Student: Which surface of the target does this nanobody cover?

Tutor: A mostly helical patch of the phosphocarrier protein HPr from Bacillota, with aromatic and methionine side chains among glutamines and arginines. Nothing here is measured in a lab: structures and effects alike are computed predictions.

Student: I number each chain sequentially, without an antibody scheme.

The target is: MQKLTYKVKKMVGIHARPASALAQFARMYQSDIKLYCQNRCANAKRMVEIMELSIHKDEEILFEICGEDECRVVKALQQYCHSYL

The starting binder, our first incumbent, is: QVQLVESGGGLVQAGGSLRLSCAASGRTDSAFLRGWFRQAPGKEREFVAVVYISSGSTDYAHSVKGRFTISRDNAKNTVYLQMNSLKPEDTAVYYCAVFEISRSLDGSFYWGQGTQVTVSS

Folding the sequences together gives this model.
């Protein structure tokens, strides 16, 4: 299992478009990816679940990654977060 | 829209080398990553190599580290995969991919048609 925390900086919130983009990106990986905000959980591969977290700017999010490619996913998500979140 | 055209596949003996090319047409200025995946018969598509466009950093599947190198030529809007020390288990259809995130935050994957690589023993 790998974990990544990140504080959302670049946008007002993770609404439909950013949620869809994140879900599509996450689906390219084999690992299971869970996304937490304020102790609520979403499957990061499912756009609707991400939206239900209601993530806004300056909130801390946590990814939990488990699978054969989990180390690659952590590296990818770090760059994704810095570029878009 | 982005269109991707792979080339450079073929038949090669074990221990040989091939260089795959993926030329992109259309706009790629919103690309987050460009990479290579492969699919052998009866198996799921698997990750091979990636370059992250902003940082220039690369990553590789464990099975190809030290043998394959991803690179790019921005002037030609082309990504390459140099494949050295090829093994029969490298036999697959190789697909290039682009993941873009537009300024409006729409994310999209684009895939090439695939190019066959066959490594004989």
């Amino acid at each position: 299992m790998q974990k990544l925390t990140y504080k959302v900086k670049k946008m007002v919130g993770i609404h439909a478009r950013p949620a869809s983009a994140l879900a599509q990106f996450a689906r390219m990986y084999q690992s299971d990816i869970k996304l937490y905000c304020q102790n609520r959980c979403a499957n990061a591969k499912r756009m609707v679940e991400i939206m239900e977290l209601s993530i806004h700017k300056d909130e801390e999010i946590l990814f939990e990654i488990c699978g054969e490619d989990e180390c690659r996913v952590v590296k990818a998500l770090q760059q994704y977060c810095h570029s878009y979140l | 829209q982005v269109q991707l055209v792979e080339s450079g596949g073929g038949l090669v003996q074990a221990g040989g080398s091939l260089r795959l090319s993926c030329a992109a047409s259309g706009r790629t200025d919103s690309a987050f990553l460009r990479g290579w995946f492969r699919q052998a018969p009866g198996k799921e598509r698997e990750f091979v190599a990636v370059v992250y466009i902003s940082s220039g950093s690369t990553d590789y599947a464990h099975s190809v580290k030290g043998r394959f190198t991803i690179s790019r030529d921005n002037a030609k809007n082309t990504v390459y995969l140099q494949m050295n020390s090829l093994k029969p288990e490298d036999t697959a259809v190789y697909y290039c991919a682009v993941f873009e995130i537009s300024r409006s935050l729409d994310g999209s994957f684009y895939w090439g048609q695939g190019t066959q690589v066959t490594v004989s023993s």

The first step puts Phe99Ile and Ser104Trp into the binder's CDR3. Does it gain or lose predicted affinity?

Tutor: It loses a great deal. Originally, Phe99 rests against the target's Gln24 and Phe25, and Ser104 grazes its Arg17. The variant cannot be placed reliably, so its contacts are unknown, and neither mutation can be blamed alone.

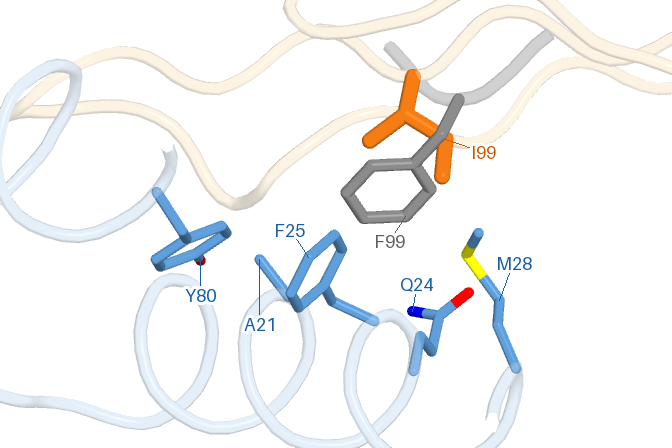
Phe99Ile near target Gln24 and Phe25, with the old side chain gray, the new one orange and target residues blue. Only one of the repeated predictions is pictured each time, with dashes for its possible hydrogen bonds; the text goes by what most predictions agree on, which may be fewer bonds.

Student: With Ser104Arg and Leu105Gly in CDR3, is modelled binding stronger or weaker?

Tutor: Stronger, and both mutations enter the incumbent. Arg104, like the serine, only brushes target Arg17. Leu105 lies against target Met11 and Pro18, whereas glycine just skims Arg17, Pro18 and Ala21. These contacts don't explain the gain; glycine may let the loop relax, but the credit belongs to the pair.

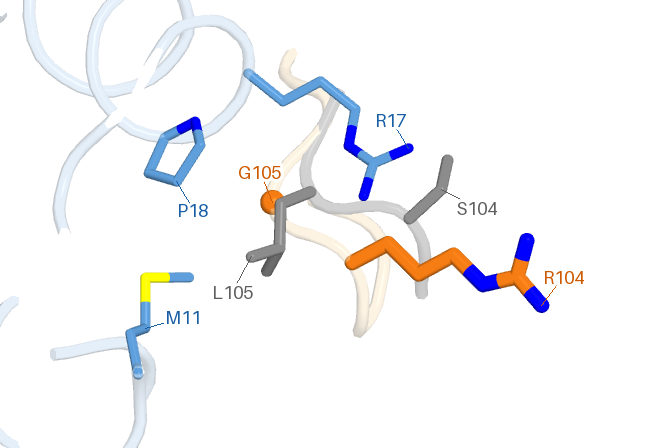
Leu105Gly and Ser104Arg beside target Met11, Arg17 and Pro18.

Student: Would Phe32His in CDR1 with Phe109Met in CDR3 bind less well than this incumbent?

Tutor: Yes, far less well in the prediction. Phe32 nestles among target Phe25, Gln79, Tyr80 and Tyr84. Histidine keeps the aromatic neighbours and hydrogen-bonds to Tyr84, but loses Gln79. Met109 meets target Met28 as the phenylalanine does. A polar ring may suit that aromatic cluster poorly, though either mutation could be responsible.

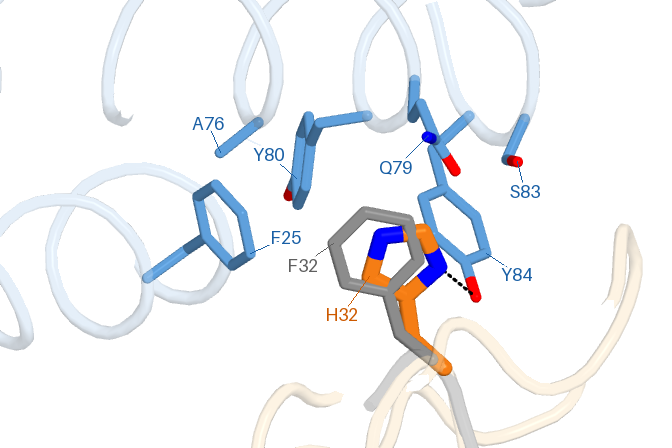
Phe32His among target Phe25, Gln79, Tyr80 and Tyr84.

Student: Does Phe99Leu alone leave binding unchanged?

Tutor: No, predicted binding goes down. Leucine still touches target Phe25, but binder Gly107 loses its backbone hydrogen bond to target Gln24. Binder Asp59 gains a salt bridge to target Arg72, and binder Phe109 reaches Gln24, without making up the loss. The flat ring at 99 probably helps seat CDR3.

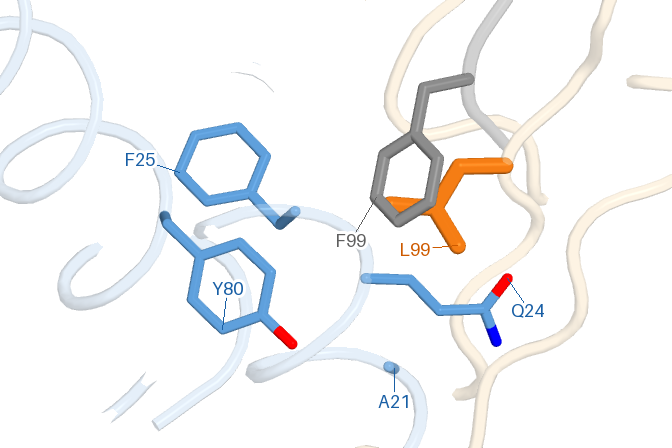
Phe99Leu near target Ala21, Gln24, Phe25 and Tyr80.

Student: Does Ser57Ala, in CDR2, gain or lose affinity?

Tutor: Neither; computed affinity is roughly conserved, and the incumbent stays. Serine hydrogen-bonds to target Gln79, while alanine, lacking the hydroxyl, hardly reaches it. That bond appears dispensable.

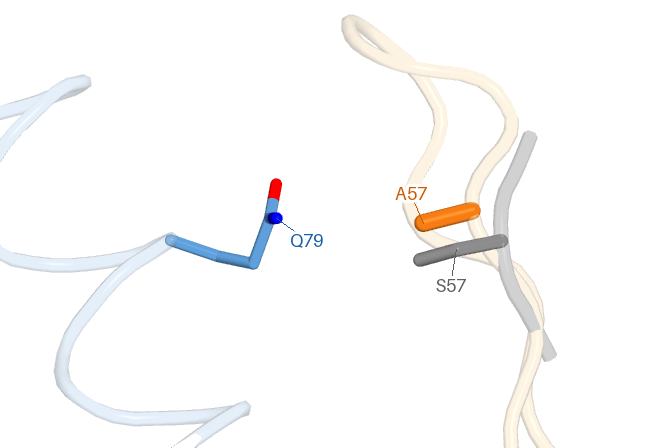
Ser57Ala beside target Gln79.

Student: Which word fits Tyr52Phe, also in CDR2: stronger or weaker?

Tutor: Stronger, by prediction, so Phe52 joins the incumbent. Removing the hydroxyl removes a hydrogen bond to target Tyr29, while the ring stays against target Ala76 and Gln79. Perhaps that bond doesn't repay the cost of stripping water from the hydroxyl.

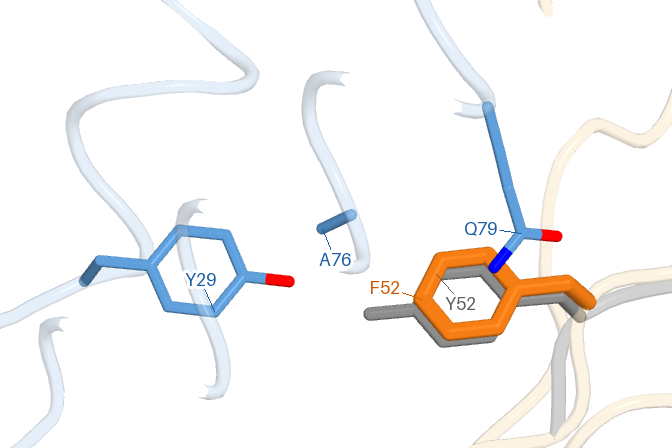
Tyr52Phe with target Tyr29, Ala76 and Gln79.

Student: Would Phe52Leu bind less well than the new incumbent?

Tutor: Yes, it is expected to bind much less well. Leucine retains the contacts with target Ala76 and Gln79, while binder Ser57 loses its hydrogen bond to Gln79. Since Ser57Ala suggests that bond matters little, the likelier cause is losing the ring's broad face.

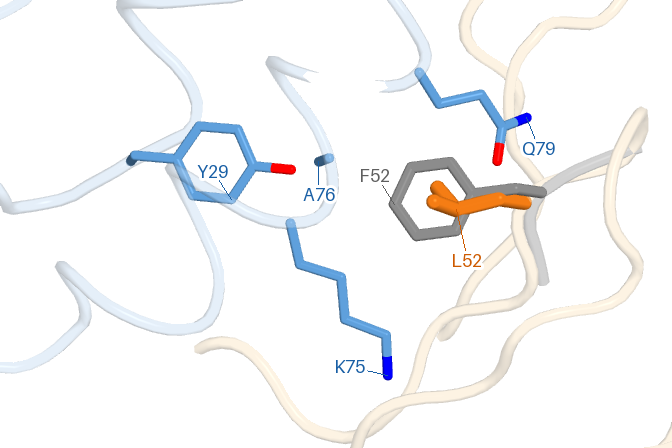
Phe52Leu with target Tyr29, Lys75, Ala76 and Gln79.

Student: Does Phe52Ile leave binding where it is?

Tutor: No, modelled binding drops. Isoleucine touches target Gln79 but no longer Ala76. Binder Ser57 again loses its bond, and binder Asp106 stops packing against target Arg17. Being hydrophobic seems insufficient at 52, although the contacts don't explain why isoleucine suffers less than leucine.

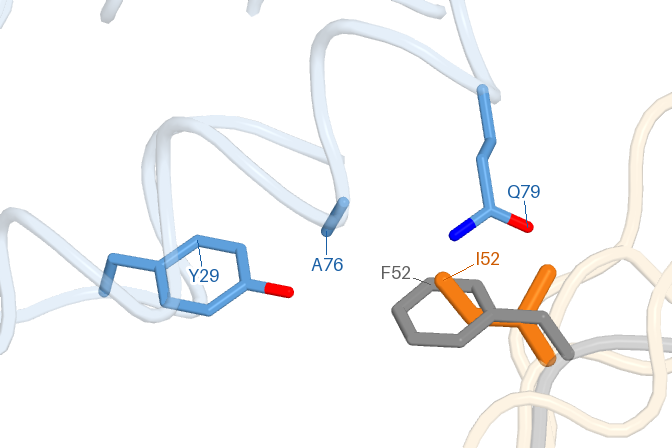
Phe52Ile near target Tyr29, Ala76 and Gln79.

Student: Is affinity gained or lost with Asp106Thr in CDR3?

Tutor: Neither; it is predicted to stay about level, and Asp106 remains. Aspartate lies against target Arg17 and forms a salt bridge, whereas neutral threonine makes only glancing contact. Such a charge pair may add little because water solvates both partners well when they are apart.

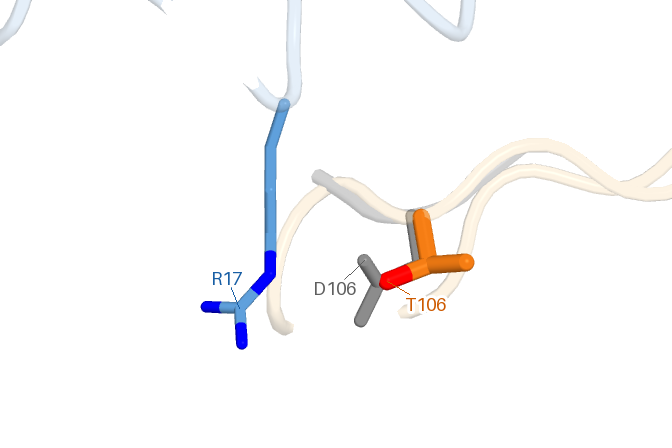
Asp106Thr beside target Arg17.

Student: Is binding stronger or weaker after Phe109His?

Tutor: Weaker, as computed. Both rings sit against target Met28. Elsewhere, binder Phe99 gains contact with that methionine, and binder Leu33 parts from target Phe25. Methionine's greasy side chain plausibly prefers phenylalanine to the smaller, more polar histidine.

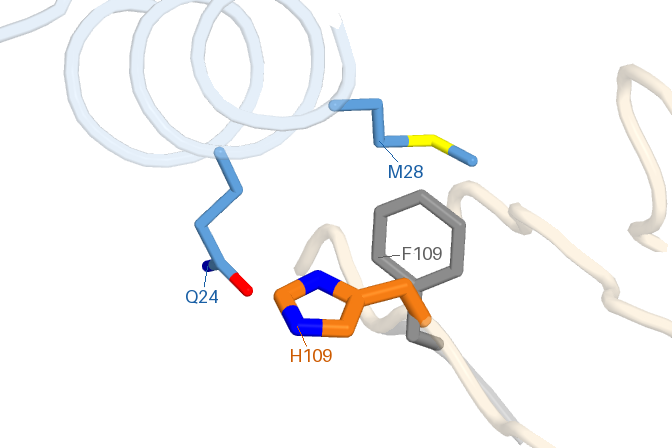
Phe109His with target Gln24 and Met28.

Student: Would a step combining Phe32Ile with Ser55Trp in CDR2 bind less well?

Tutor: Yes, by a large predicted margin. Ile32 keeps target Phe25, Tyr80 and Tyr84 but loses Gln79. Trp55 leans on Gln79 in place of serine's hydrogen bond. New contacts from binder Phe52 to target Phe25 and binder Phe99 to target Ala21 don't rescue it. The missing ring, the added bulk or the lost bond could each contribute.

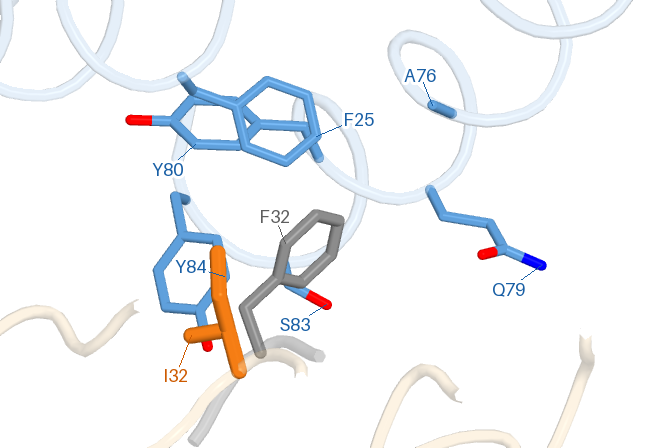
Phe32Ile among target Phe25, Gln79, Tyr80 and Tyr84.

Student: Is binding unchanged by Ile101Pro in CDR3?

Tutor: No, it is predicted to fall. Proline keeps isoleucine's contacts with target Tyr80 and Tyr84, but its rigid backbone may shift the fit. Binder Leu33 loses target Phe25, Ser57 loses its bond, and Arg104 moves away from target Arg17. Meanwhile binder Asp59 forms a salt bridge with target Arg72, binder Phe99 meets Tyr80, and binder Arg103 makes a backbone hydrogen bond to Arg17, all without offsetting the cost.

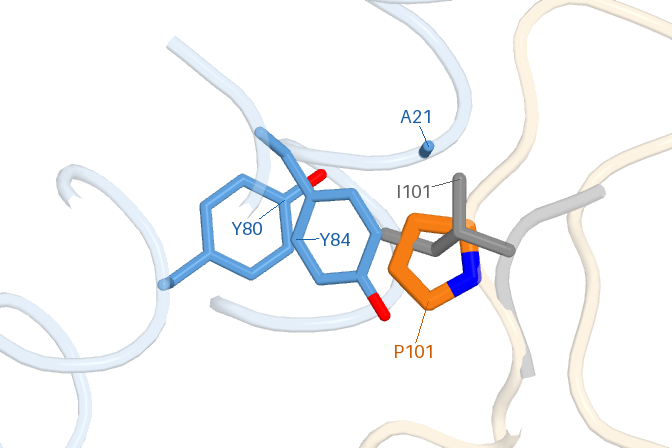
Ile101Pro near target Ala21, Tyr80 and Tyr84.

Student: Does Arg104Lys gain or lose affinity against the incumbent?

Tutor: Neither; expected affinity is about the same, so Arg104 stays. In the incumbent it presses against target Arg17, bringing positive charges together. Lysine, also positive, scarcely touches Arg17, and binder Leu33 loses target Phe25. Arginine's particular shape seems unimportant here.

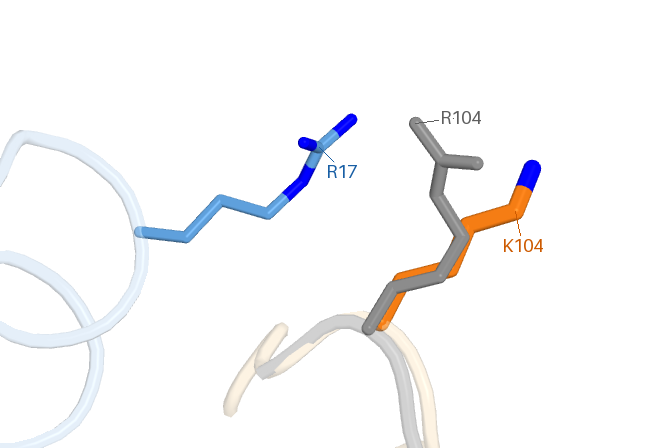
Arg104Lys beside target Arg17.

Student: And Asp59Glu in CDR2: stronger or weaker?

Tutor: Weaker in the prediction. Both acids rest against target Arg72, and binder Phe47 gains contact with target Met28, so the contacts offer no clear cause. The longer side chain may put its charge somewhere less comfortable.

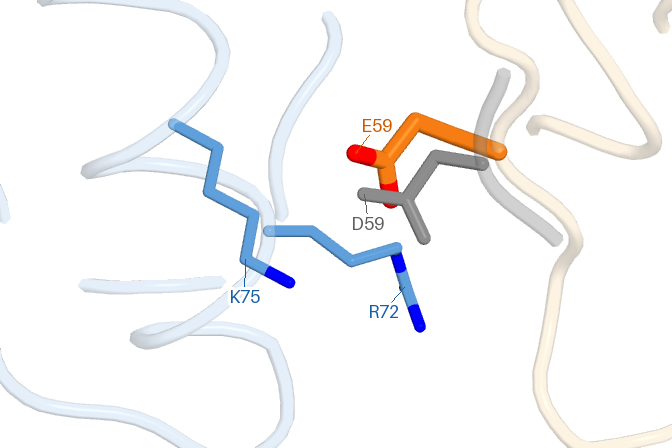
Asp59Glu with target Arg72 and Lys75.

Student: Would Phe52Ile together with Gly105His bind less well?

Tutor: Yes, modelled binding is far poorer. Ile52 holds on to target Ala76 and Gln79 here, but binder Ser57 loses its bond. His105 settles against target Arg17 and Pro18, which glycine only skims. Because Phe52Ile alone costs less, histidine probably adds a penalty, at least in this pairing.

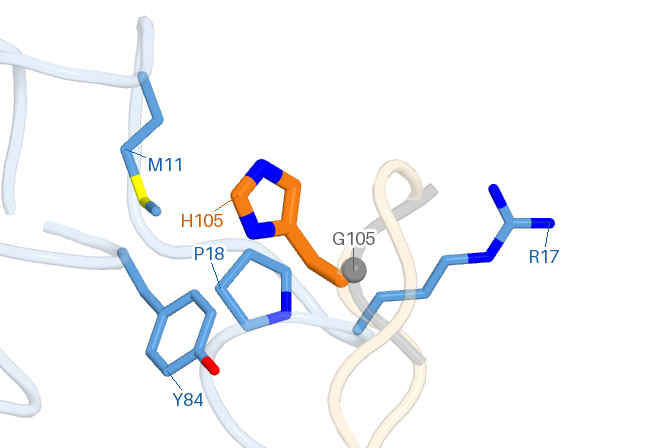
Gly105His near target Met11, Arg17, Pro18 and Tyr84.

Student: Do Phe52Leu and Phe99Met together leave binding unchanged?

Tutor: No, predicted binding falls sharply. In the incumbent, Phe52 covers target Ala76 and Gln79, and Phe99 covers target Gln24 and Phe25. The variant has no trustworthy bound arrangement to compare. Phe52Leu is already very costly alone, so methionine's share is unknown.

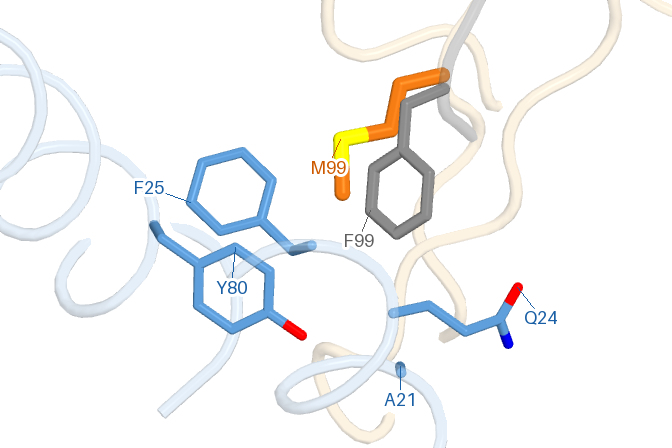
Phe99Met, with the variant overlaid on the earlier design's pose, near target Ala21, Gln24, Phe25 and Tyr80.

Student: Does Asp59Gln gain or lose affinity?

Tutor: It gains predicted affinity and becomes the incumbent. Aspartate simply rests against target Arg72. Glutamine keeps that contact, lies against target Tyr29, and hydrogen-bonds to both Tyr29 and the Arg72 backbone. Binder Phe47, Phe52 and Phe99 also pick up target Met28, Phe25 and Ala21, respectively. Glutamate has similar reach yet fares worse, so the benefit probably comes from the neutral amide, which can donate hydrogen bonds as well as accept them.

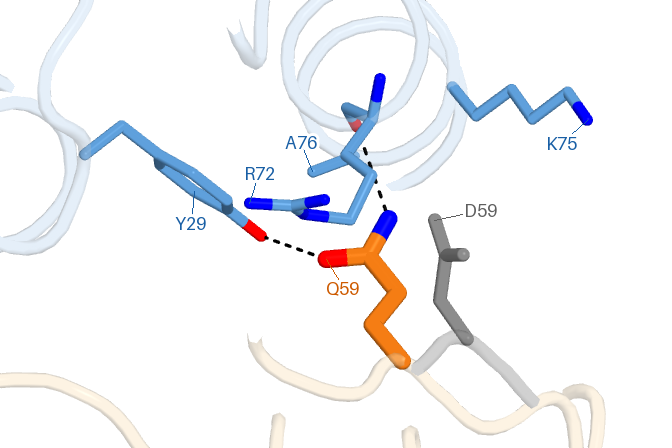
Asp59Gln with target Tyr29, Arg72, Lys75 and Ala76.

Student: Which design is best overall?

Tutor: The one carrying Tyr52Phe, Asp59Gln, Ser104Arg and Leu105Gly, which is predicted to bind far better than the start, with a confidently modelled interface.

Its sequence is: QVQLVESGGGLVQAGGSLRLSCAASGRTDSAFLRGWFRQAPGKEREFVAVVFISSGSTQYAHSVKGRFTISRDNAKNTVYLQMNSLKPEDTAVYYCAVFEISRRGDGSFYWGQGTQVTVSS

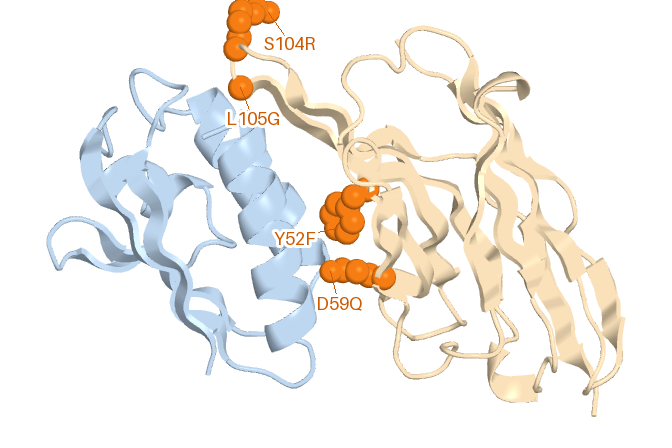
The final complex, with the target pale blue, the binder pale orange and side chains that differ from the start as orange spheres.

Student: So what does this target want from a binder?

Tutor: The predictions favor nonpolar aromatic rings against its helices. Single mutations support binder Phe52 over target Ala76 and Gln79, binder Phe99 on target Phe25, and binder Phe109 on target Met28. Binder Phe32, among target Phe25, Tyr80 and Tyr84, also looks worth keeping, though that evidence comes only from paired mutations.

Around those rings, they favor glutamine at binder position 59, bonding to target Tyr29 and the Arg72 backbone, and isoleucine over proline at 101. Binder Gly105 does well alongside either arginine or lysine at 104. The binder's Ser57 hydrogen bond and Asp106 salt bridge each seem optional.

They argue against aliphatic replacements at binder positions 52 and 99, histidine at 109, an acid at 59 and probably bulk at 105. Touching the same target residues is no guarantee of equal predicted binding: the shape and polarity of the side chain appear to matter too.